# Shaping an antibody interface against a DUF4115 domain

The starting design is an antibody Fv whose heavy chain (HC) and light chain (LC) loops lie across the strands and turns of its target, a DUF4115 domain-containing protein from Burkholderiaceae. All structures and binding effects here come from computation, not experiment.

Target sequence: RAGVSAAAPAQPASVAVAAGQSMVELKVKQDSWFSVRDKSGKELFSGLVRGGEAKQVAGDGPFKVTIGNKAGLDTVAFDGKPVDPAKYSAARGNVARFTLP

Starting design: VH: QVQLQESGPGLVKPSETLSLTCTVSGYSIDPNYEWGWIRQPPGKGLEWIGSIFGFGFTEYNPSLKTRVTISVDTSKNQFSLKLSSVTAADTAVYYCAREGEEYYDDDFHFIEAFAIWGQGTMVTVSS VL: QSALTQPPSASGSPGQSVTISCTGTSSNIGYGFEVSWYQQHPGKAPKLMIYEDSKRPSGVPDRFSGSKSGNTASLTVSGLQAEDEADYYCSSGTGDEPEVFGGGTKLTVL

The two are predicted to dock like this:
């Protein structure tokens, strides 16, 4: 038998990353607001992400990210790599706002 | 040009609920800005009451939290303040405000401070 | 009352510089939360003069400058003009709330 590795876990088919684009993913443990804008301020996504779920957003970075109910945040990933929590740990109140990458 | 305008009764009886509305023109309310209420008793300093963003995510001044509700009505392009169980101490000018933005270095930047203010409305709590 | 302490008044003569302080704690300004400054003329809404400790919004003259060191932020008004006579408020966030205002400083131009 060839040493074929197991297939990667299936990702939702609805999230495609075009060549040269990047992806940000938000996973939350509580319902949280998620907003992603490109550098020109164009909204790529805004909406509620329900606790226990994840949302992926693809586009041309850099991204301006806003997360409401910061206390409900589990993880943020950029191009599949966890974002350093220092990016948002000093955010005021229960709202995080930061740029990716 | 974004403009904010407060409206509501100028006189409220003690123990009742103060109810104000901020009407926004020149911009459709969206969840990415902090939309805030600030008050100022006559001759006194500014006091942040609370803010809303993300449609349904609110933060309130801890000293007022049990009495405050802020909500948004996107169909009317308005956000509102309700302050319950008022006393004479709640007599103040009430302002609504929004965070700002700037564009520099070919890039969009939030101004994480209240750059856009309404003109303010005086609310008197009196029997 | 306020976690941010400002002197109640300050004064200067036309053409001079005046500095207004805003002192917090290691848990707000000293932690690194950004400071903003607002100008308010009598009967008017506040106007944002400084954000992110030292940046000026478009339309604010460069004679208004902000700085921060340790637990203290400062607003300096240089080239003082009669129109600068107003109340000035600092603000900063904390981990628990996005906005706390200082008690305000009345600037008088002599």
């Amino acid at each position: 038998r060839a040493g074929v590795s197991a297939a990667a876990p299936a990702q939702p088919a609805s999230v495609a990353v075009a060549a040269g684009q990047s992806m940000v993913e938000l996973k939350v443990k509580q319902d949280s607001w998620f907003s992603v804008r490109d550098k020109s301020g164009k909204e790529l996504f805004s909406g509620l992400v329900r606790g226990g779920e994840a949302k992926q957003v693809a586009g041309d970075g850099p991204f301006k990210v806003t997360i409401g109910n910061k206390a409900g945040l589990d993880t943020v990933a950029f191009d599949g790599k966890p974002v350093d929590p220092a990016k948002y740990s000093a955010a005021r109140g229960n709202v995080a706002r930061f740029t990716l990458p | 040009q974004v403009q904010l305008q407060e409206s509501g009764p100028g006189l409220v009886k003690p123990s009742e609920t103060l109810s104000l509305t901020c009407t926004v023109s020149g911009y459709s309310i969206d969840p990415n800005y902090e939309w805030g209420w600030i008050r100022q008793p006559p001759g006194k300093g500014l006091e942040w009451i609370g803010s809303i963003f993300g449609f349904g995510f609110t933060e309130y001044n801890p000293s007022l939290k049990t009495r405050v509700t802020i909500s948004v009505d996107t169909s009317k392009n308005q956000f509102s303040l309700k302050l319950s169980s008022v006393t004479a101490a709640d007599t103040a000018v009430y302002y609504c405000a929004r965070e700002g933005e700037e564009y520099y270095d070919d890039d969009f930047h939030f101004i994480e401070a209240f750059a856009i203010w309404g003109q303010g409305t005086m609310v008197t709590v009196s029997s | 009352q306020s976690a941010l302490t400002q002197p109640p008044s300050a004064s200067g003569s036309p053409g001079q510089s005046v500095t207004i302080s805003c002192t917090g704690t290691s848990s707000n300004i000293g932690y690194g939360f950004e400071v903003s400054w607002y100008q308010q003329h009598p009967g008017k809404a506040p106007k944002l003069m400084i954000y992110e400790d030292s940046k000026r919004p478009s339309g604010v003259p460069d004679r208004f400058s902000g700085s921060k060191s340790g637990n203290t932020a400062s607003l300096t008004v240089s080239g003082l003009q009669a129109e600068d006579e107003a109340d000035y408020y600092c603000s900063s966030g904390t981990g628990d709330e996005p906005e706390v205002f200082g008690g305000g400083t009345k600037l008088t131009v002599l």

Numbering is sequential along each chain, and residues without an HC or LC label are the target's. CDR-H1 meets W33, S35 and R37, while HC F53 and HC F57 in CDR-H2 rest on V95 and the W33 patch. CDR-H3 reaches K39 and K64, binder acids pair with R92 and R97, and the LC covers A90 to G93. This design is the first lead, and each trial is built on and compared with the current lead.

## Aromatic side chains in CDR-H3 and CDR-H2

Trial 1. What happens with HC F to P at position 110 and LC G to P at position 93? HC F110 lies against R97, and LC G93 grazes R92.

Result: The pair is expected to reduce affinity sharply. No reliable pose emerges, but two prolines may distort the loops while removing a ring that covers R97.

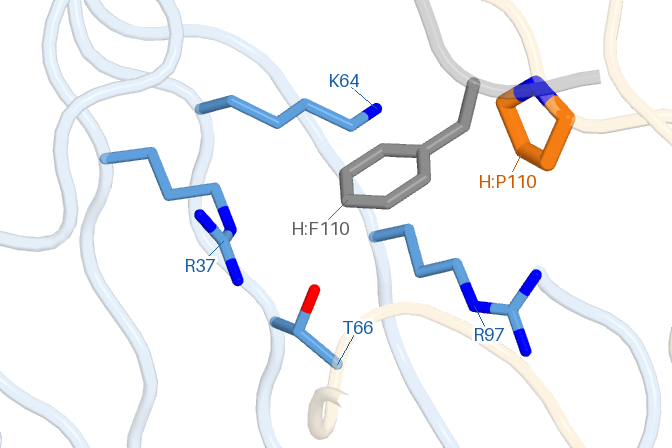
HC F to P at position 110 near R37, K64, T66 and R97, with the old side chain gray, the new one orange and target residues blue. In every panel, a dashed line is a polar contact in that particular model; the text counts only contacts that most of the models share.

Trial 2. How do HC F to W at position 53, HC F to R at position 55 and LC E to K at position 99 fare? HC F53 rests on V95, HC F55 has no lasting contact, and LC E99 brushes R92.

Result: This is expected to be a much weaker binder. Its placement is uncertain, though added positive charge plausibly suits this arginine-rich face poorly.

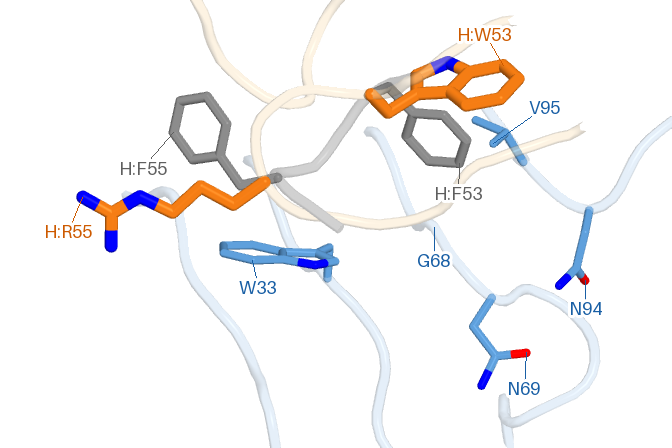
HC F to W at position 53 and F to R at position 55, near W33, G68, N69 and V95.

Trial 3. What about HC F to W at position 53, E to Y at position 99 and E to Q at position 112? HC F53 touches V95, and both glutamates form salt bridges with R92 and R97.

Result: The set is computed to be unfavorable. Without a dependable pose, losing two acidic partners for the arginines is only a likely explanation.

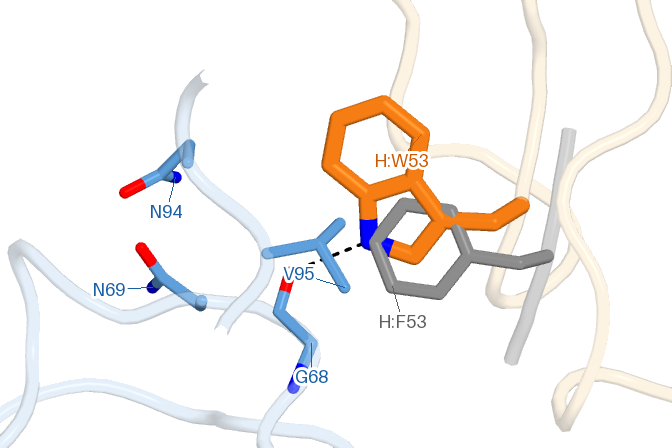
HC F to W at position 53, near G68, N69, N94 and V95.

Trial 4. What follows from HC F to R at position 55, HC F to Y at position 57 and LC G to A at position 93? HC F57 covers S32, W33, L48 and N69, while the other two contribute little contact.

Result: These substitutions are expected to reduce affinity. The model settles on no clear pose, leaving the cause open.

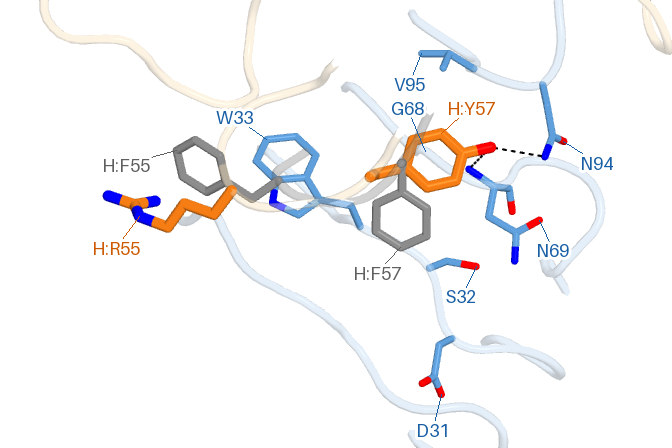
HC F to R at position 55 and F to Y at position 57, near S32, W33, N69 and V95.

## The strand from W33 to R37

Trial 5. What do HC N to D at position 32 and G to V at position 56 do? HC N32 hydrogen-bonds to S35, touches R37 and has a backbone hydrogen bond with R97. HC G56 makes no stable contact.

Result: The pair is expected to enhance affinity greatly and becomes the current lead. HC D32 adds a salt bridge to R37 and hydrogen bonds to W33 and S46, which may outweigh the like charge of nearby E43. HC V56 stays off the target, though it could influence loop shape.

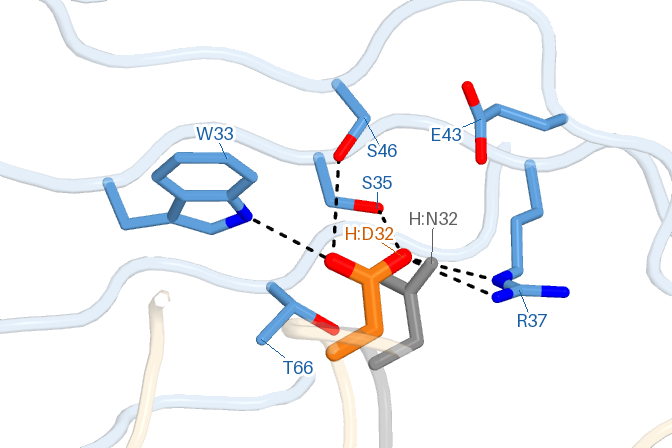
HC N to D at position 32, near W33, S35, R37, E43 and S46.

Trial 6. How about HC P to F at position 31, F to Q at position 57 and E to H at position 59? HC P31 sits on W33, HC F57 spans D31 to W33 plus L48 and N69, and HC E59 hydrogen-bonds to the N94 backbone.

Result: A much weaker binder is expected. HC F31 reaches W33 and F34, but HC Q57 touches only V95 and HC H59 loses the hydrogen bond. The lost aromatic coverage probably contributes.

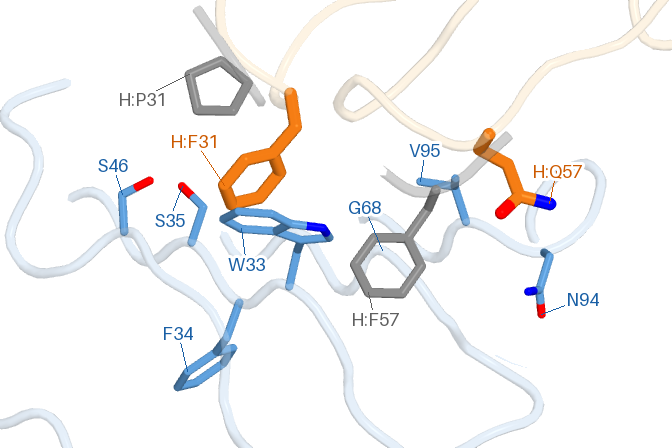
HC P to F at position 31 and F to Q at position 57, near W33, F34, N94 and V95.

Trial 7. What is the effect of HC F to H at position 53 and F to G at position 57? HC F53 contacts W33, T66, G68 and V95, and HC F57 covers the neighboring patch around L48.

Result: The change is computed to be strongly unfavorable. HC H53 retains only V95 and HC G57 has no lasting contact, suggesting that this surface favors broad nonpolar rings.

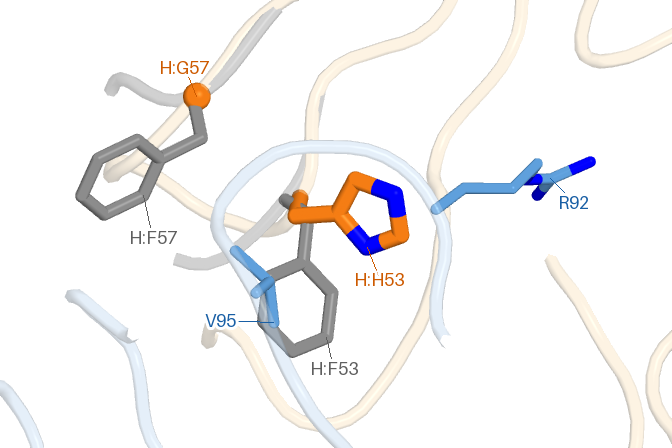
HC F to H at position 53 and F to G at position 57, near R92 and V95, with the old binder overlaid on the new pose.

Trial 8. What comes of HC P to L at position 31, HC D to Q at position 32 and LC T to Y at position 94? HC P31 lies on W33, HC D32 bonds to W33, S35, R37 and S46, and LC T94 skims R92 and G93.

Result: Together they are expected to reduce affinity substantially. No trustworthy pose is found; the longer glutamine may fit poorly among the polar partners of HC D32.

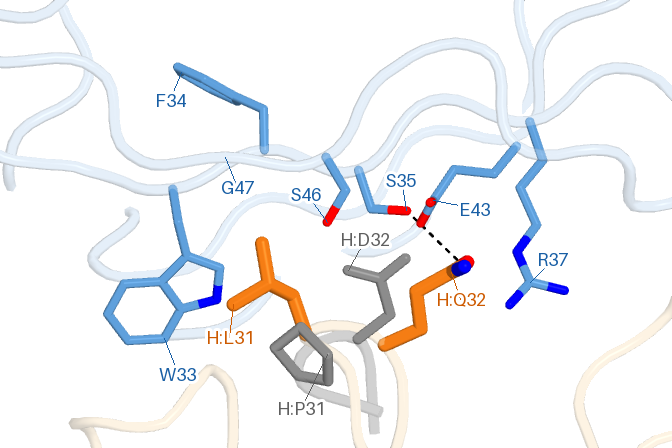
HC P to L at position 31 and D to Q at position 32, near W33, S35, R37 and S46.

Trial 9. How do HC G to S at position 54, F to G at position 57 and D to P at position 106 perform? HC G54 grazes W33, HC F57 covers the W33 and L48 patch, and HC D106 brushes K39.

Result: This is expected to be a far weaker binder. None of the new residues holds a contact, the pose shifts, and HC P31, HC D32 and HC F53 lose contacts with W33. The missing ring is a plausible cause.

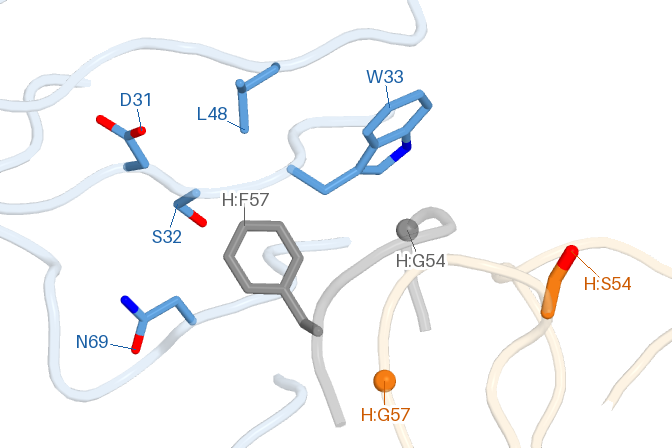
HC G to S at position 54 and F to G at position 57, near S32, W33, L48 and N69.

## The loops at K39 and A90 to N94

Trial 10. What happens with HC D to N at position 32, HC E to D at position 99 and LC G to L at position 95? HC D32 pairs with R37 amid its hydrogen bonds, HC E99 pairs with R97, and LC G95 has no regular contact.

Result: The combination is expected to enhance affinity and becomes the current lead. HC N32 keeps the hydrogen bonds, HC E101 takes up R37, and HC D99 still pairs with R97. LC L95 rests on A90 and bonds backbone to backbone with G93, which may account for some of the gain.

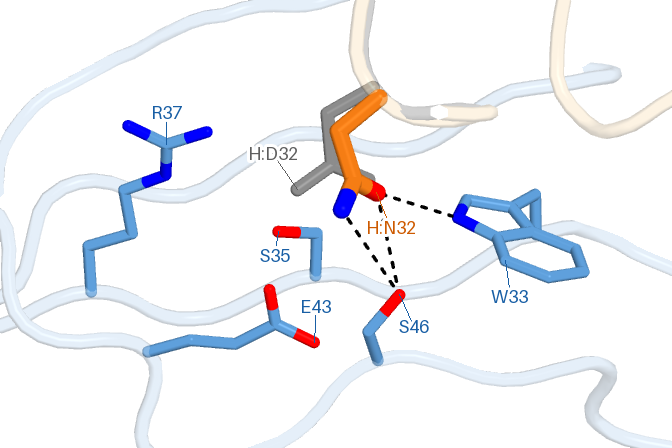
HC D to N at position 32, near W33, S35, R37, E43 and S46.

Trial 11. What about HC F to N at position 108 and LC F to Y at position 33? HC F108 lies against R37, G41 and K64, with backbone hydrogen bonds to K39 and K64. LC F33 covers A90 and R92.

Result: The pair is computed to be highly unfavorable. HC N108 keeps only the K64 bond, and LC Y33 merely skims A90 and A91. Poorer packing at both sites is the likely reason.

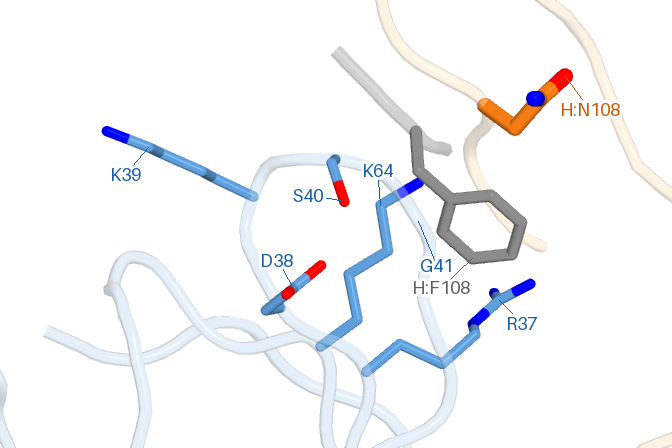
HC F to N at position 108, near R37, K39, G41 and K64.

Trial 12. How do HC E to H at position 59, LC F to V at position 33 and LC P to Q at position 98 fare? HC E59 engages G93 and N94, LC F33 covers A90 and R92, and the LC P98 backbone hydrogen-bonds to R92.

Result: A weaker binder is expected. HC H59 and LC Q98 lose their contacts and LC V33 only brushes A90, probably loosening the hold on this target loop.

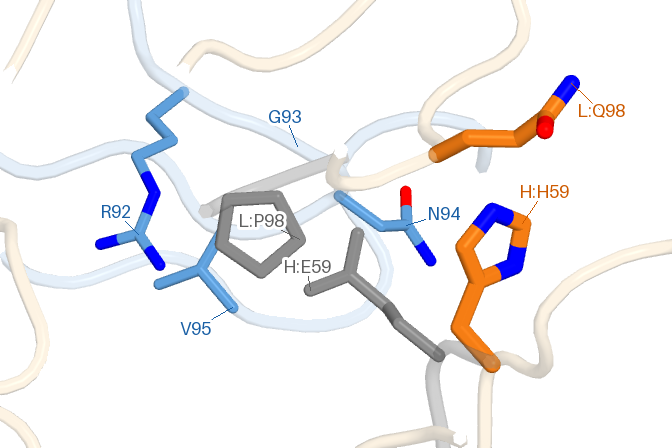
HC E to H at position 59 and LC P to Q at position 98, near R92, G93 and N94.

## Around R37, R92 and R97

Trial 13. What follows from HC N to S at position 32, HC E to D at position 112 and LC G to I at position 93? HC N32 hydrogen-bonds to W33, S35 and S46, HC E112 contacts R92 and R97, and LC G93 grazes R92.

Result: The set is expected to reduce affinity markedly. HC D112 gains a salt bridge to R97 and LC I93 meets R92, but HC S32 trades three hydrogen-bond partners for R37. Serine may be too short to maintain that network.

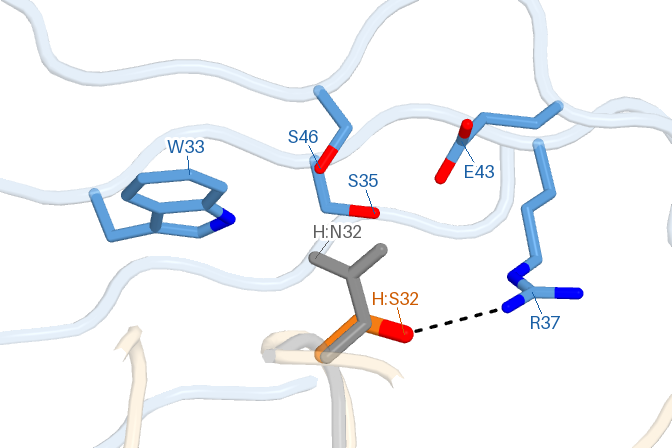
HC N to S at position 32, near W33, S35, R37 and S46.

Trial 14. What do HC N to D at position 32, E to L at position 34 and G to A at position 54 do? HC N32 bonds to W33, S35 and S46, HC E34 scarcely reaches R97, and HC G54 skims W33.

Result: This is expected to be a stronger binder and becomes the current lead. HC D32 pairs with R37, HC L34 lies against R92, HC A54 meets W33, and HC D99 now bridges both R92 and R97. Closer nonpolar packing may help, though no substitution is tested alone.

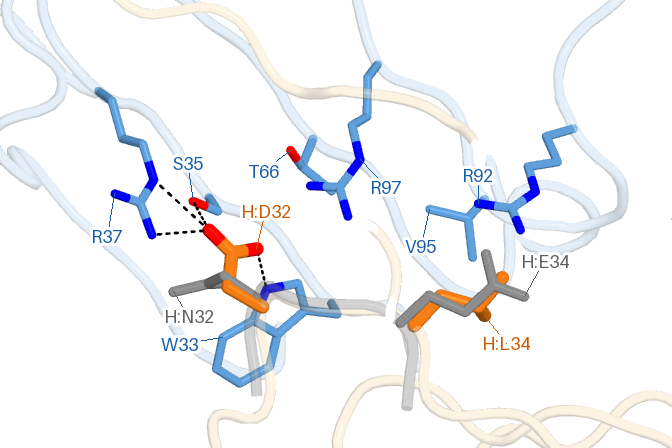
HC N to D at position 32 and E to L at position 34, near W33, R37, R92 and R97.

Trial 15. How about HC L to D at position 34, HC F to L at position 53 and LC E to Q at position 99? HC L34 touches R92, HC F53 spans W33, T66, G68 and V95, and LC E99 forms a salt bridge with R92.

Result: The change is computed to be very unfavorable. HC D34 pairs with R92 and R97, but HC L53 keeps only V95 and LC Q99 offers R92 just a hydrogen bond. The new salt bridges apparently cannot offset these losses.

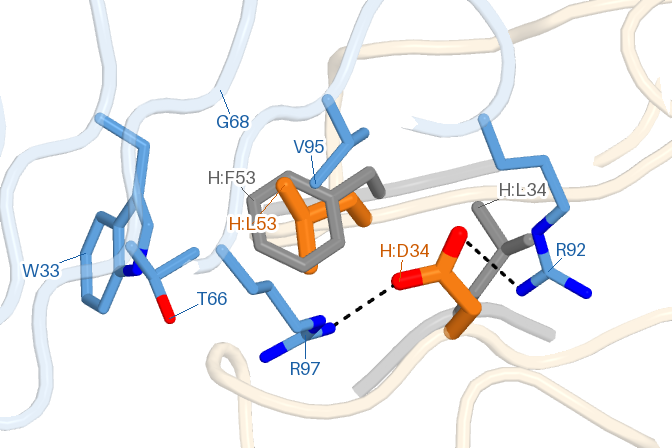
HC L to D at position 34 and F to L at position 53, near W33, R92, V95 and R97.

Trial 16. What comes of HC D to G at position 32, F to Y at position 110 and A to G at position 115? HC D32 bonds to W33, S35 and R37, HC F110 rests on R37 and R97, and HC A115 stays off the target.

Result: These substitutions are expected to reduce affinity steeply. HC G32 retains only its backbone bond to R97, HC Y110 leaves R37, and HC F108 loses contacts with K39 to G41. CDR-H1 and CDR-H3 both seem less well anchored.

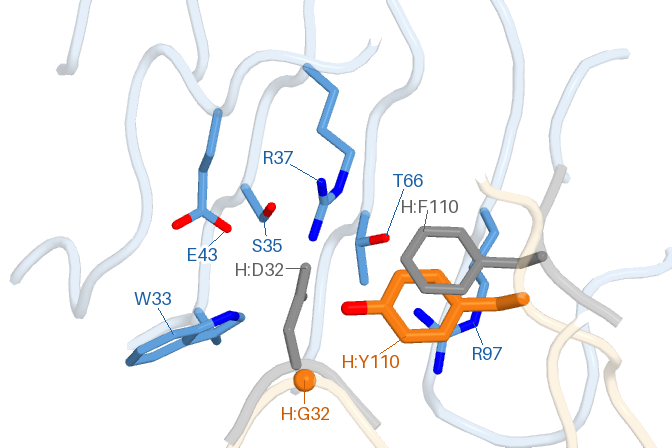
HC D to G at position 32 and F to Y at position 110, near W33, S35, R37 and R97.

## The whole interface

The best design comes from trial 14 and is expected to be a much stronger binder than the start, with a confidently predicted interface. It carries HC D32, HC L34, HC A54, HC V56, HC D99 and LC L95.

Final design: VH: QVQLQESGPGLVKPSETLSLTCTVSGYSIDPDYLWGWIRQPPGKGLEWIGSIFAFVFTEYNPSLKTRVTISVDTSKNQFSLKLSSVTAADTAVYYCARDGEEYYDDDFHFIEAFAIWGQGTMVTVSS VL: QSALTQPPSASGSPGQSVTISCTGTSSNIGYGFEVSWYQQHPGKAPKLMIYEDSKRPSGVPDRFSGSKSGNTASLTVSGLQAEDEADYYCSSGTLDEPEVFGGGTKLTVL

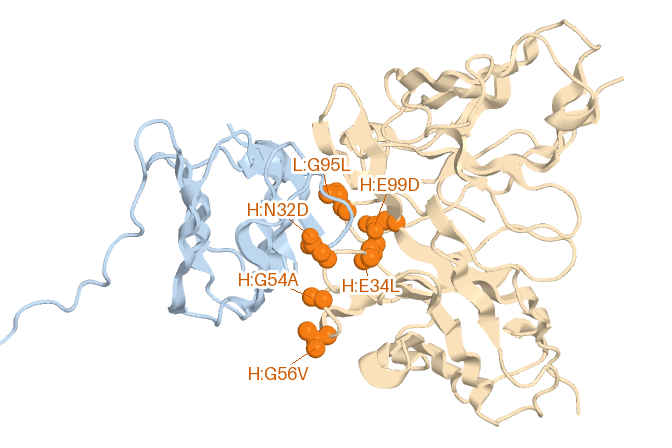
The final complex, with the target pale blue, the binder pale orange and side chains that differ from the start as orange spheres.

What does this target want from a binder? The predictions favor aspartate or asparagine at HC position 32 to hydrogen-bond with W33 and S35. They favor phenylalanine at HC positions 53 and 57 over the W33, V95 and L48 surface, at HC positions 108 and 110 along R37 and R97, and at LC position 33 against A90. Acids at HC and LC positions 99 suit the R92 and R97 pair, and HC E59 holds the N94 backbone. Nonpolar HC L34 and HC A54 fit beside R92 and W33.

The predictions argue against shrinking those rings or making them polar, placing glycine, serine or glutamine at HC position 32, removing the acids that pair with the arginines, and giving up packing for extra salt bridges. Since every trial combines substitutions, these preferences are inferred from recurring patterns.